A lone proline, just past the end of a helix, marks the site on a DUF2767 family protein from Rouxiella that an antibody Fv was designed to recognize. All structures and binding effects described here were predicted computationally, and none is an experimental finding.

Target sequence: MKNSKKEILHSDACRLIGEAALSFAMKGIEADKKSIANFFGKELSEDLSTDSYRKELLTYTIGLLQEPDEKF

Starting Fv: VH: DVQLQESGPSLVKPSQTLSLTCSVTGDSITFDQWSWIRKFPGNRLEYMGFVGFRGNTAYNPSLKSRISITRDTSKNQYYLDLNSVTTEDTATYYCANLINPYWGQGTLVTVSA VL: DIVLTQSPATLSVTPGNSVSLSCRASQSAGFFLHWYQQKSHESPRLLIKYVSNLQSGIPSRFSGSGSGTDFTLSINSVETEDFGMYFCQQQYDKPYTFGGGTKLEIK

The predicted pose of the binder on its target:
């Protein structure tokens, strides 16, 4: 079911963002939406995984990070 | 298996509102970013804006006062409204999801008196 | 806005030769630089995503490279079906933008 898959993607994306933010913090690197998205973009550019789910997850996660800021 | 199809008028008079519909099959528009892009005569592409997750929008500032992108998740459609058109708005209009990506076939809209 | 400047505007090449198409950004596009091909009367076709990720179904003679503000699309041993328009596109900062395009034509 598509909605169930999107729920799993969303949950995994939130976890992935949290893990990246923690990694940045432990390294003393400022974490914001652009830097985290660029970190995931780098993995996609290097084509380090043949796992189709991970590619789909990274793509979905980047989309969340690029959502418009709250409008007021 | 995901398909996007533009529909709407092919001719619009100056000062009117250009209104287009993108019908999406094979995926829900509730998720991801759903964009409008146009190609001018002379092959210049312009990213117009998108409606994203939760229905929020981001527009090209060059169009901000004239553009509106909305969606209807129950019909799985999203829409472009471009107000106060001039002949300079003549272009082929595409709906697209640029994340995958998926592109519609494009629809030519001519603005002339 | 991130302005993408593509050069050359037109590139004439004999099939079998290799070419490189340039895309320069006015400020960093990170890894969010993508390459499209568009032939007459067709929708854009994604070739390369995230600078260097070759998309499924795209011939291996296409490759992408670069970082930050300077990006290159390379076509090794151009074939007749490769002629058409090529656009770079950034999705790093809003508004997303396209380059002005490079027309690849037969010499």
């Amino acid at each position: 079911m598509k909605n169930s898959k999107k729920e799993i993607l969303h949950s995994d994306a939130c976890r992935l963002i949290g893990e990246a933010a923690l990694s940045f913090a432990m390294k003393g690197i400022e974490a914001d939406k652009k830097s985290i998205a660029n970190f995931f973009g780098k993995e996609l550019s290097e084509d380090l995984s043949t796992d189709s789910y991970r590619k789909e997850l990274l793509t979905y996660t980047i989309g969340l990070l690029q959502e418009p800021d709250e409008k007021f | 298996d995901v398909q996007l199809q533009e529909s709407g008028p092919s001719l619009v008079k100056p000062s009117q509102t250009l209104s287009l519909t993108c019908s999406v099959t094979g995926d829900s528009i509730t998720f991801d970013q759903w964009s409008w892009i146009r190609k001018f005569p002379g092959n210049r592409l312009e990213y117009m804006g998108f409606v994203g997750f939760r229905g929020n929008t981001a527009y090209n500032p060059s169009l901000k006062s004239r553009i509106s992108i909305t969606r209807d998740t129950s019909k799985n459609q999203y829409y472009l409204d471009l107000n106060s058109v001039t002949t300079e708005d003549t272009a082929t209009y595409y709906c697209a999801n640029l994340i995958n990506p998926y592109w519609g076939q494009g629809t030519l809209v001519t603005v002339s008196a | 806005d991130i302005v993408l400047t593509q050069s050359p505007a037109t590139l004439s090449v004999t099939p079998g030769n290799s070419v490189s198409l340039s895309c320069r950004a006015s400020q960093s596009a990170g890894f969010f630089l993508h390459w499209y091909q568009q032939k007459s009367h067709e929708s854009p076709r994604l070739l390369i995503k995230y600078v260097s990720n070759l998309q499924s179904g795209i011939p291996s003679r296409f490759s992408g490279s670069g970082s930050g503000t300077d990006f290159t699309l390379s076509i090794n041993s151009v074939e007749t079906e490769d002629f058409g328009m090529y656009f770079c596109q950034q999705q790093y900062d809003k508004p997303y933008t396209f380059g002005g395009g490079t027309k690849l034509e037969i010499k």

Numbering is sequential along each chain. HC and LC mark the antibody's heavy and light chains, and residues without a chain label belong to the target. Initially, HC CDR-H2 lay against Glu67 and Pro68, while the LC loops covered the helical surface from Lys34 to Ser45 and reached Gln66. Each variant was compared with the template, the best design up to that point.

## Variant 1

The variant with HC Gln33 to Arg and HC Gly52 to Asp was predicted to be a much weaker binder than the template. HC Gln33, in CDR-H1, had hydrogen-bonded to the Gln66 backbone, and HC Gly52, in CDR-H2, had grazed Glu67. The new complex could not be modelled reliably. An aspartate beside Glu67 may have been repelled, or the longer arginine may not have fitted.

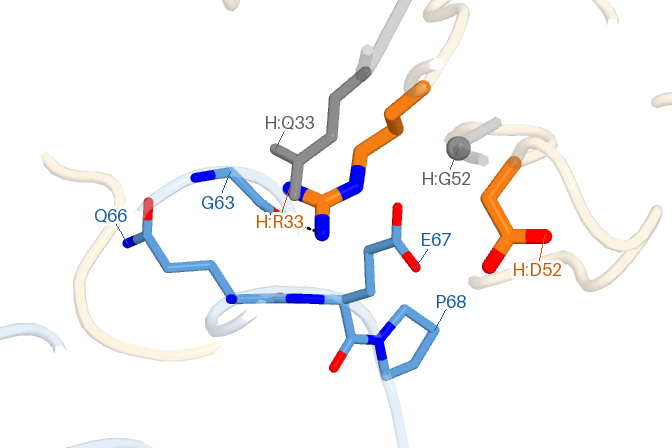
HC Gln33 to Arg and HC Gly52 to Asp near Gln66, Glu67 and Pro68, with old side chains gray, new ones orange and target residues blue. The close-ups each come from a single predicted structure, whose polar contacts are dashed; the discussion ignores those that don't recur across predictions.

## Variant 2

When HC Gln33 to Asn and LC Phe32 to Tyr were introduced, predicted binding declined sharply. LC Phe32, in CDR-L1, had rested against Ala37, Asn38 and Ile62, a partly nonpolar patch where a hydroxyl could be costly to bury. The shorter asparagine might also have fallen short of Gln66. No dependable structure emerged to test either idea.

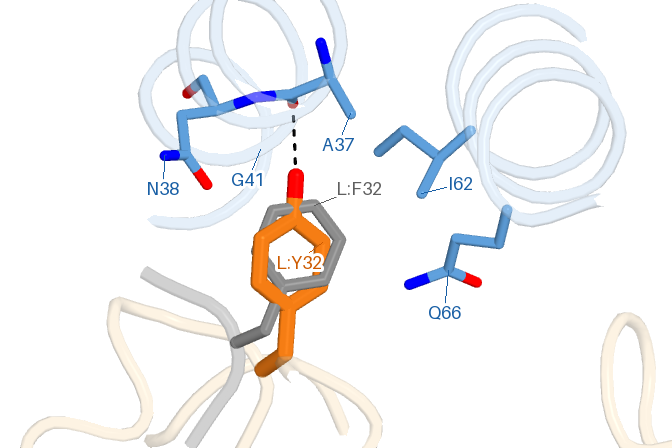
LC Phe32 to Tyr beside Ala37, Asn38 and Ile62.

## Variant 3

With LC Phe32 to Tyr and LC Ser52 to Asn, the complex was predicted to form far less readily. LC Ser52, in CDR-L2, had hydrogen-bonded to the Ser45 backbone. The binding geometry was again uncertain. A second loss involving the tyrosine cast suspicion on it, although it was not tested alone.

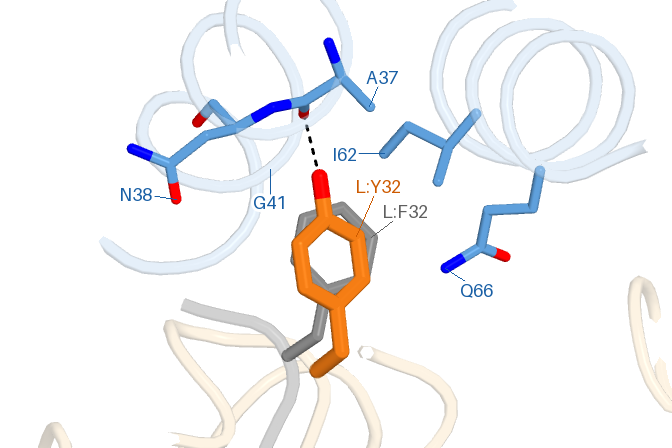
LC Phe32 to Tyr among Ala37, Gly41, Ile62 and Gln66.

## Variant 4

HC Phe31 to Lys with LC Ser52 to Pro gave a weaker predicted binder. In CDR-H1, the phenylalanine had packed against Lys6, whereas the lysine lay against His10 and made a backbone hydrogen bond to Tyr60. The proline touched Ser45 and Leu48 but lacked serine's hydrogen bond. The bonds from HC Gln33 to Gln66 and from LC Phe31 to Asn38 also disappeared, suggesting that the new contacts did not repay the polar ones lost.

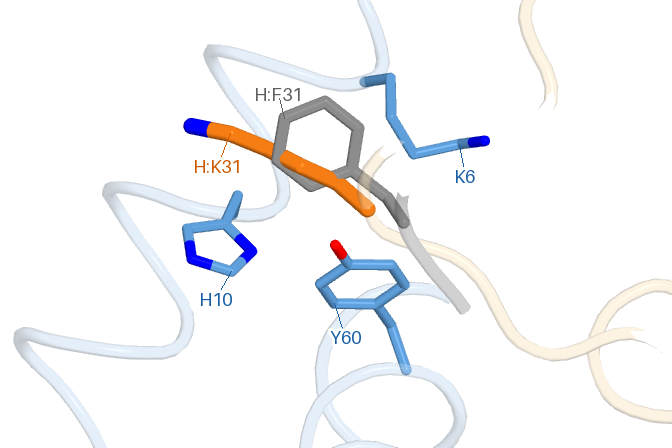
HC Phe31 to Lys near Lys6, His10 and Tyr60, with the old binder laid onto the new pose.

## Variant 5

When HC Phe53 to Lys and LC Gly30 to Asn were introduced, modelled binding fell steeply. HC Phe53, in CDR-H2, had packed against His10 and Glu67, its backbone bonding to the latter. LC Gly30, in CDR-L1, had only brushed Asn38. The variant could not be placed with confidence, perhaps because lysine brought a charge close to the hydrophobic Tyr60 and Leu64.

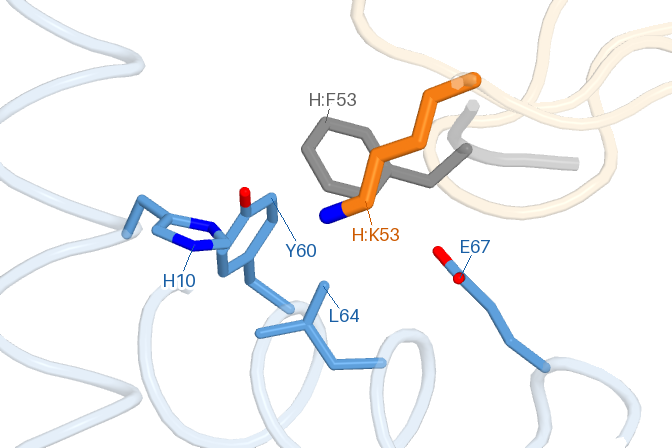
HC Phe53 to Lys near His10, Tyr60, Leu64 and Glu67.

## Variant 6

With LC Ser52 to Asp and LC Tyr92 to Phe, the modelled complex formed less readily. The aspartate bonded to the Ser45 side chain instead of its backbone. In CDR-L3, the phenylalanine kept tyrosine's contact with Asn38 and added Lys34. The contacts did not clearly explain the decline, though an acid near Glu46 and Asp47 may have been unfavorable.

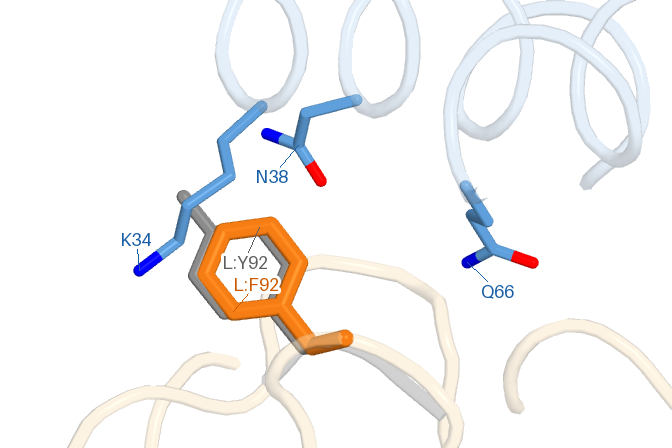
LC Tyr92 to Phe beside Lys34 and Asn38.

## Variant 7

The variant with HC Phe53 to Ile and HC Tyr59 to Trp was predicted to be a stronger binder. The isoleucine left His10 and settled against Tyr60, Gly63 and Leu64, keeping the backbone bond to Glu67. The tryptophan, further along CDR-H2, packed against Lys71, where tyrosine had made no lasting contact. HC Arg54 gained a backbone bond to Glu67, HC Gln33 switched to the Gln66 side chain, and HC Asp32 lost its salt bridge with Lys6. Better nonpolar packing at either swapped position could explain the gain. This variant became the template.

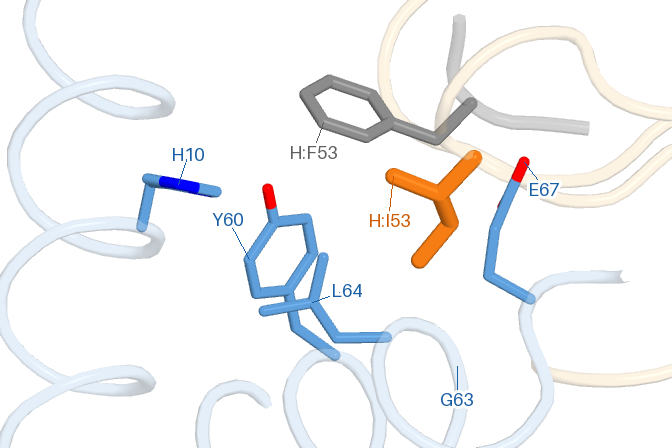
HC Phe53 to Ile among His10, Tyr60, Gly63, Leu64 and Glu67.

## Variant 8

When HC Arg54 to Leu was introduced, predicted binding improved. Both residues packed against Glu67 and bonded to it through the backbone, but leucine also reached Leu64. Arginine had formed no salt bridge there, so the swap probably added hydrophobic contact at little cost. LC Tyr50 and LC Ser52 also gained hydrogen bonds to Ser45. The leucine was carried forward.

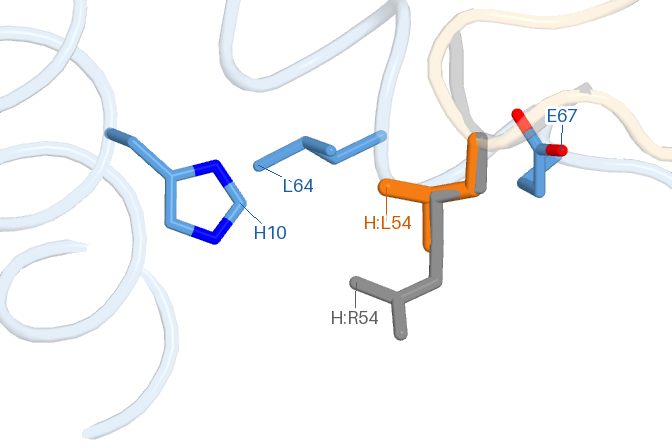
HC Arg54 to Leu beside Leu64 and Glu67.

## Variant 9

With HC Gly52 to Ala and LC Phe31 to Leu, the complex was predicted to form much less readily. The alanine packed against Glu67 and Pro68, which glycine had hardly touched. In CDR-L1, LC Phe31 had spanned Gly41, Lys42 and Ser45 and made a backbone bond to Asn38, but leucine retained only Lys42. The broad ring probably covered this helix better. New salt bridges from HC Asp27 and HC Asp32 to Lys6 did not compensate.

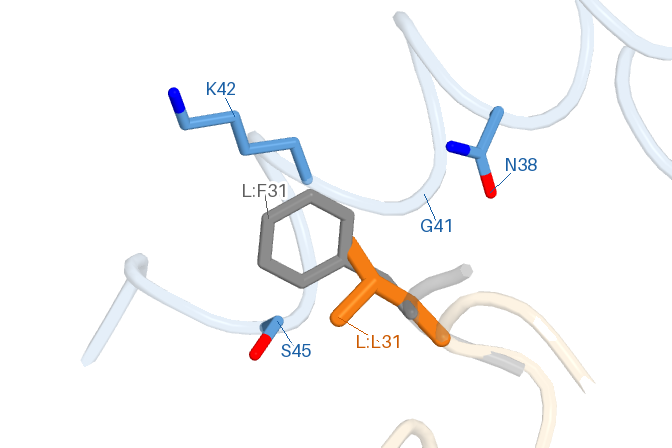
LC Phe31 to Leu against Asn38, Gly41, Lys42 and Ser45.

## Variant 10

HC Gly55 to Pro with LC Tyr92 to Lys produced a far weaker predicted binder, with no trustworthy structure. The backbone of HC Gly55 had hydrogen-bonded to Glu67, and proline has no amide hydrogen to donate. LC Tyr92 had packed against Lys34 and Asn38, so its replacement may also have brought like charges together.

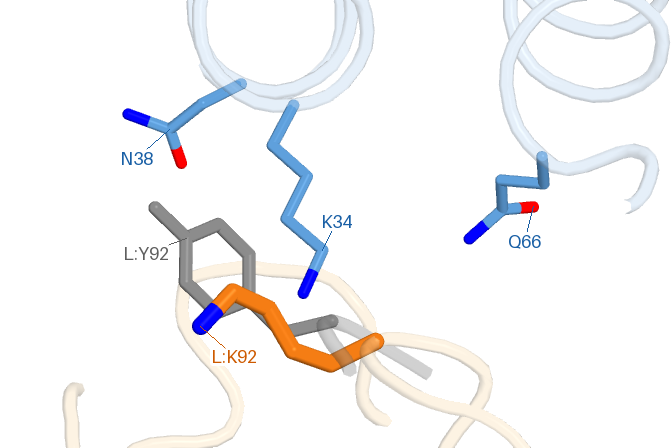
LC Tyr92 to Lys near Lys34 and Asn38.

## Variant 11

When HC Leu54 to Phe was introduced, computed binding declined. The ring kept leucine's contacts with Leu64 and Glu67 and added His10. However, HC Gly55 and HC Asn56 lost their backbone bonds to Glu67, and HC Gln33 lost its bond to Gln66. The extra bulk seemingly shifted CDR-H2 out of position.

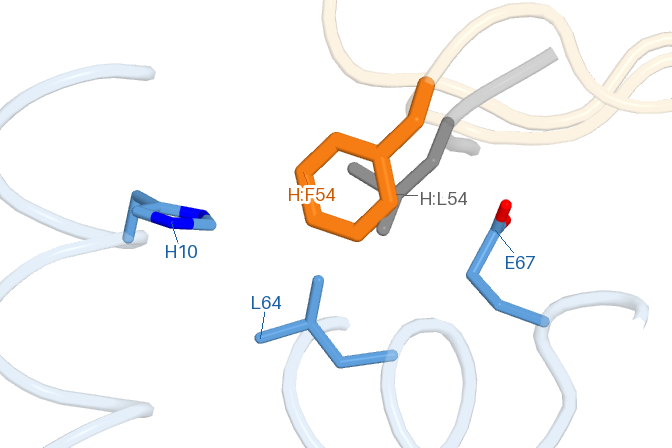
HC Leu54 to Phe among His10, Leu64 and Glu67.

## Variant 12

With HC Gln33 to Thr and LC Tyr92 to Phe, the modelled complex formed more readily. Threonine gave up the hydrogen bond to Gln66 and made no persistent contact, while phenylalanine packed against Lys34 and Asn38 as tyrosine had. These contacts did not account for the gain, but they suggested that neither the glutamine's bond nor the tyrosine's hydroxyl was essential. Both swaps entered the template.

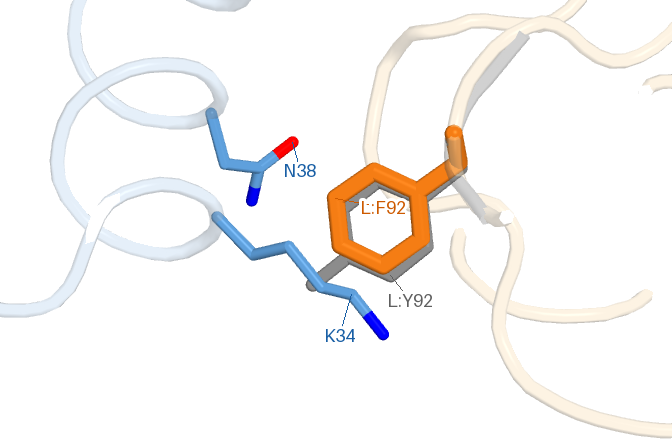
LC Tyr92 to Phe against Lys34 and Asn38.

## Variant 13

The variant with HC Thr30 to Ile and LC Phe31 to Leu was predicted to bind much more weakly. In CDR-H1, the isoleucine made a backbone bond to Lys6, which threonine had only skimmed. The leucine held Asn38 and Lys42 but missed Gly41 and Ser45, and LC Phe92 came away from Asn38. The resemblance to variant 9 pointed to the missing ring as a likely cause.

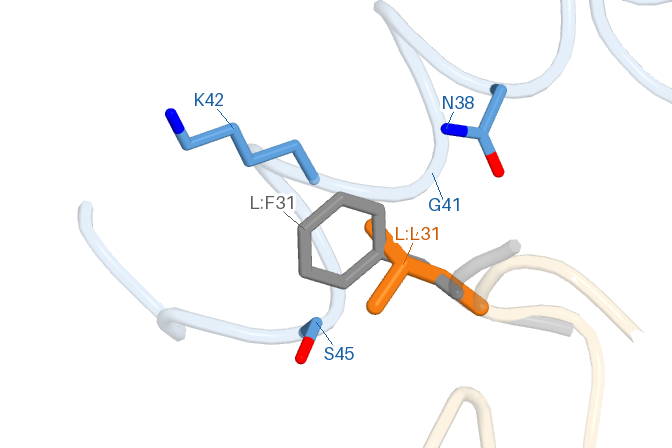
LC Phe31 to Leu near Asn38, Gly41, Lys42 and Ser45.

## Variant 14

When LC Asn53 to Lys was introduced, predicted binding held about steady. This CDR-L2 residue still packed against Asp47 and traded a hydrogen bond to the Leu44 backbone for a salt bridge with Asp47. It also approached Lys55, so repulsion and the lost bond may have cancelled the benefit. The asparagine was retained.

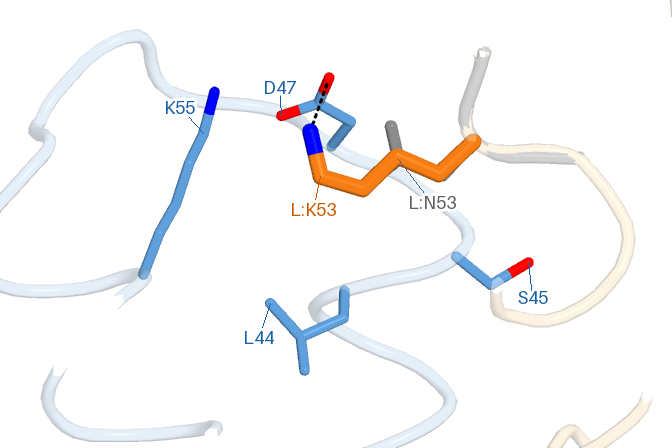
LC Asn53 to Lys near Leu44, Asp47 and Lys55.

## Variant 15

With HC Leu54 to Ser and LC Gly30 to Ser, the complex was computed to form far less readily. The new HC serine hydrogen-bonded to Glu67, and the LC serine to Asn38. However, position 54 no longer packed against Leu64 or Glu67, and HC Gly55 and HC Asn56 lost their hydrogen bonds to Glu67. Leucine may have braced the loop, although the LC swap could also have contributed.

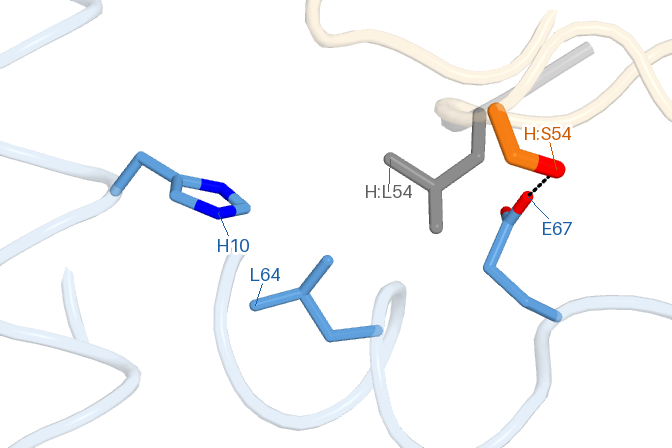
HC Leu54 to Ser beside Leu64 and Glu67.

## Variant 16

HC Gly55 to Ser with LC Ser52 to Asn yielded a much weaker predicted binder whose placement was unresolved. HC Gly55 had bonded to Glu67, and LC Ser52 to both the backbone and side chain of Ser45. The CDR-H2 turn may have needed glycine's flexibility, or asparagine may have fitted poorly against Ser45.

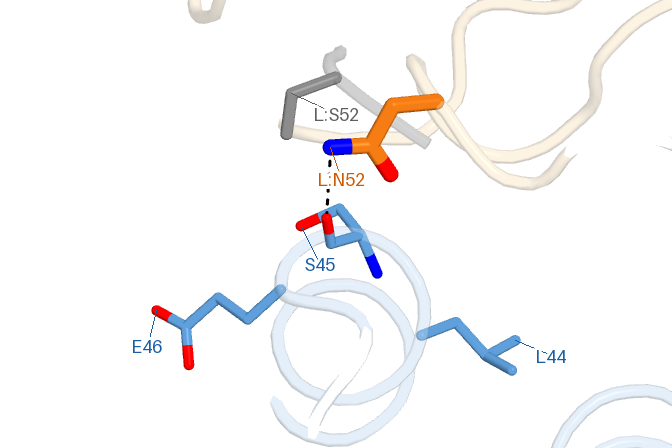
LC Ser52 to Asn near Leu44, Ser45 and Glu46.

## Final design and site preferences

Variant 12 was the best design overall, with a confidently modelled interface and much stronger predicted binding than the starting Fv. It carried HC Gln33 to Thr, HC Phe53 to Ile, HC Arg54 to Leu, HC Tyr59 to Trp and LC Tyr92 to Phe.

Final Fv: VH: DVQLQESGPSLVKPSQTLSLTCSVTGDSITFDTWSWIRKFPGNRLEYMGFVGILGNTAWNPSLKSRISITRDTSKNQYYLDLNSVTTEDTATYYCANLINPYWGQGTLVTVSA VL: DIVLTQSPATLSVTPGNSVSLSCRASQSAGFFLHWYQQKSHESPRLLIKYVSNLQSGIPSRFSGSGSGTDFTLSINSVETEDFGMYFCQQQFDKPYTFGGGTKLEIK

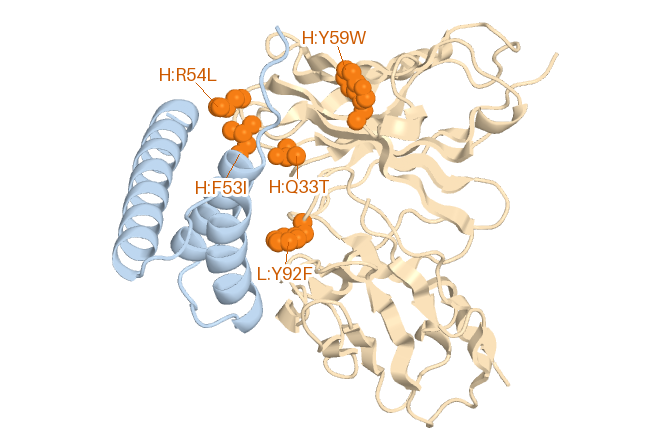
The final complex, with the target pale blue, the binder pale orange and side chains that differ from the start as orange spheres.

On the HC side, the predictions favored medium-sized aliphatic residues at positions 53 and 54, covering Tyr60, Gly63 and Leu64, with the backbone from 53 to 56 hydrogen-bonding to Glu67. Leucine at 54 was the only gain traced to a single swap, and it outperformed both arginine and phenylalanine. The best design also kept glycines at HC 52 and 55, HC Phe50 and HC Ala58 against Pro68, tryptophan at HC 59 against Lys71, and threonine at HC 33.

On the LC side, the predictions favored phenylalanines at 31, 32 and 92 along the helix from Lys34 to Ser45, and a small hydroxyl side chain at 52 for Ser45. LC Tyr50 covered Leu44 and Ile62, LC Asp93 paired with Lys34, and LC Gln91 and LC Lys94 bonded to Gln66, though none of these was varied.

The predictions argued against disturbing the backbone bonds to Glu67 or replacing the LC Phe31 ring with leucine. Charged residues at HC 52, HC 53 and LC 92, and tyrosine at LC 32, were also disfavored, though only in paired swaps. Added salt bridges at the edge of the site brought no net predicted gain.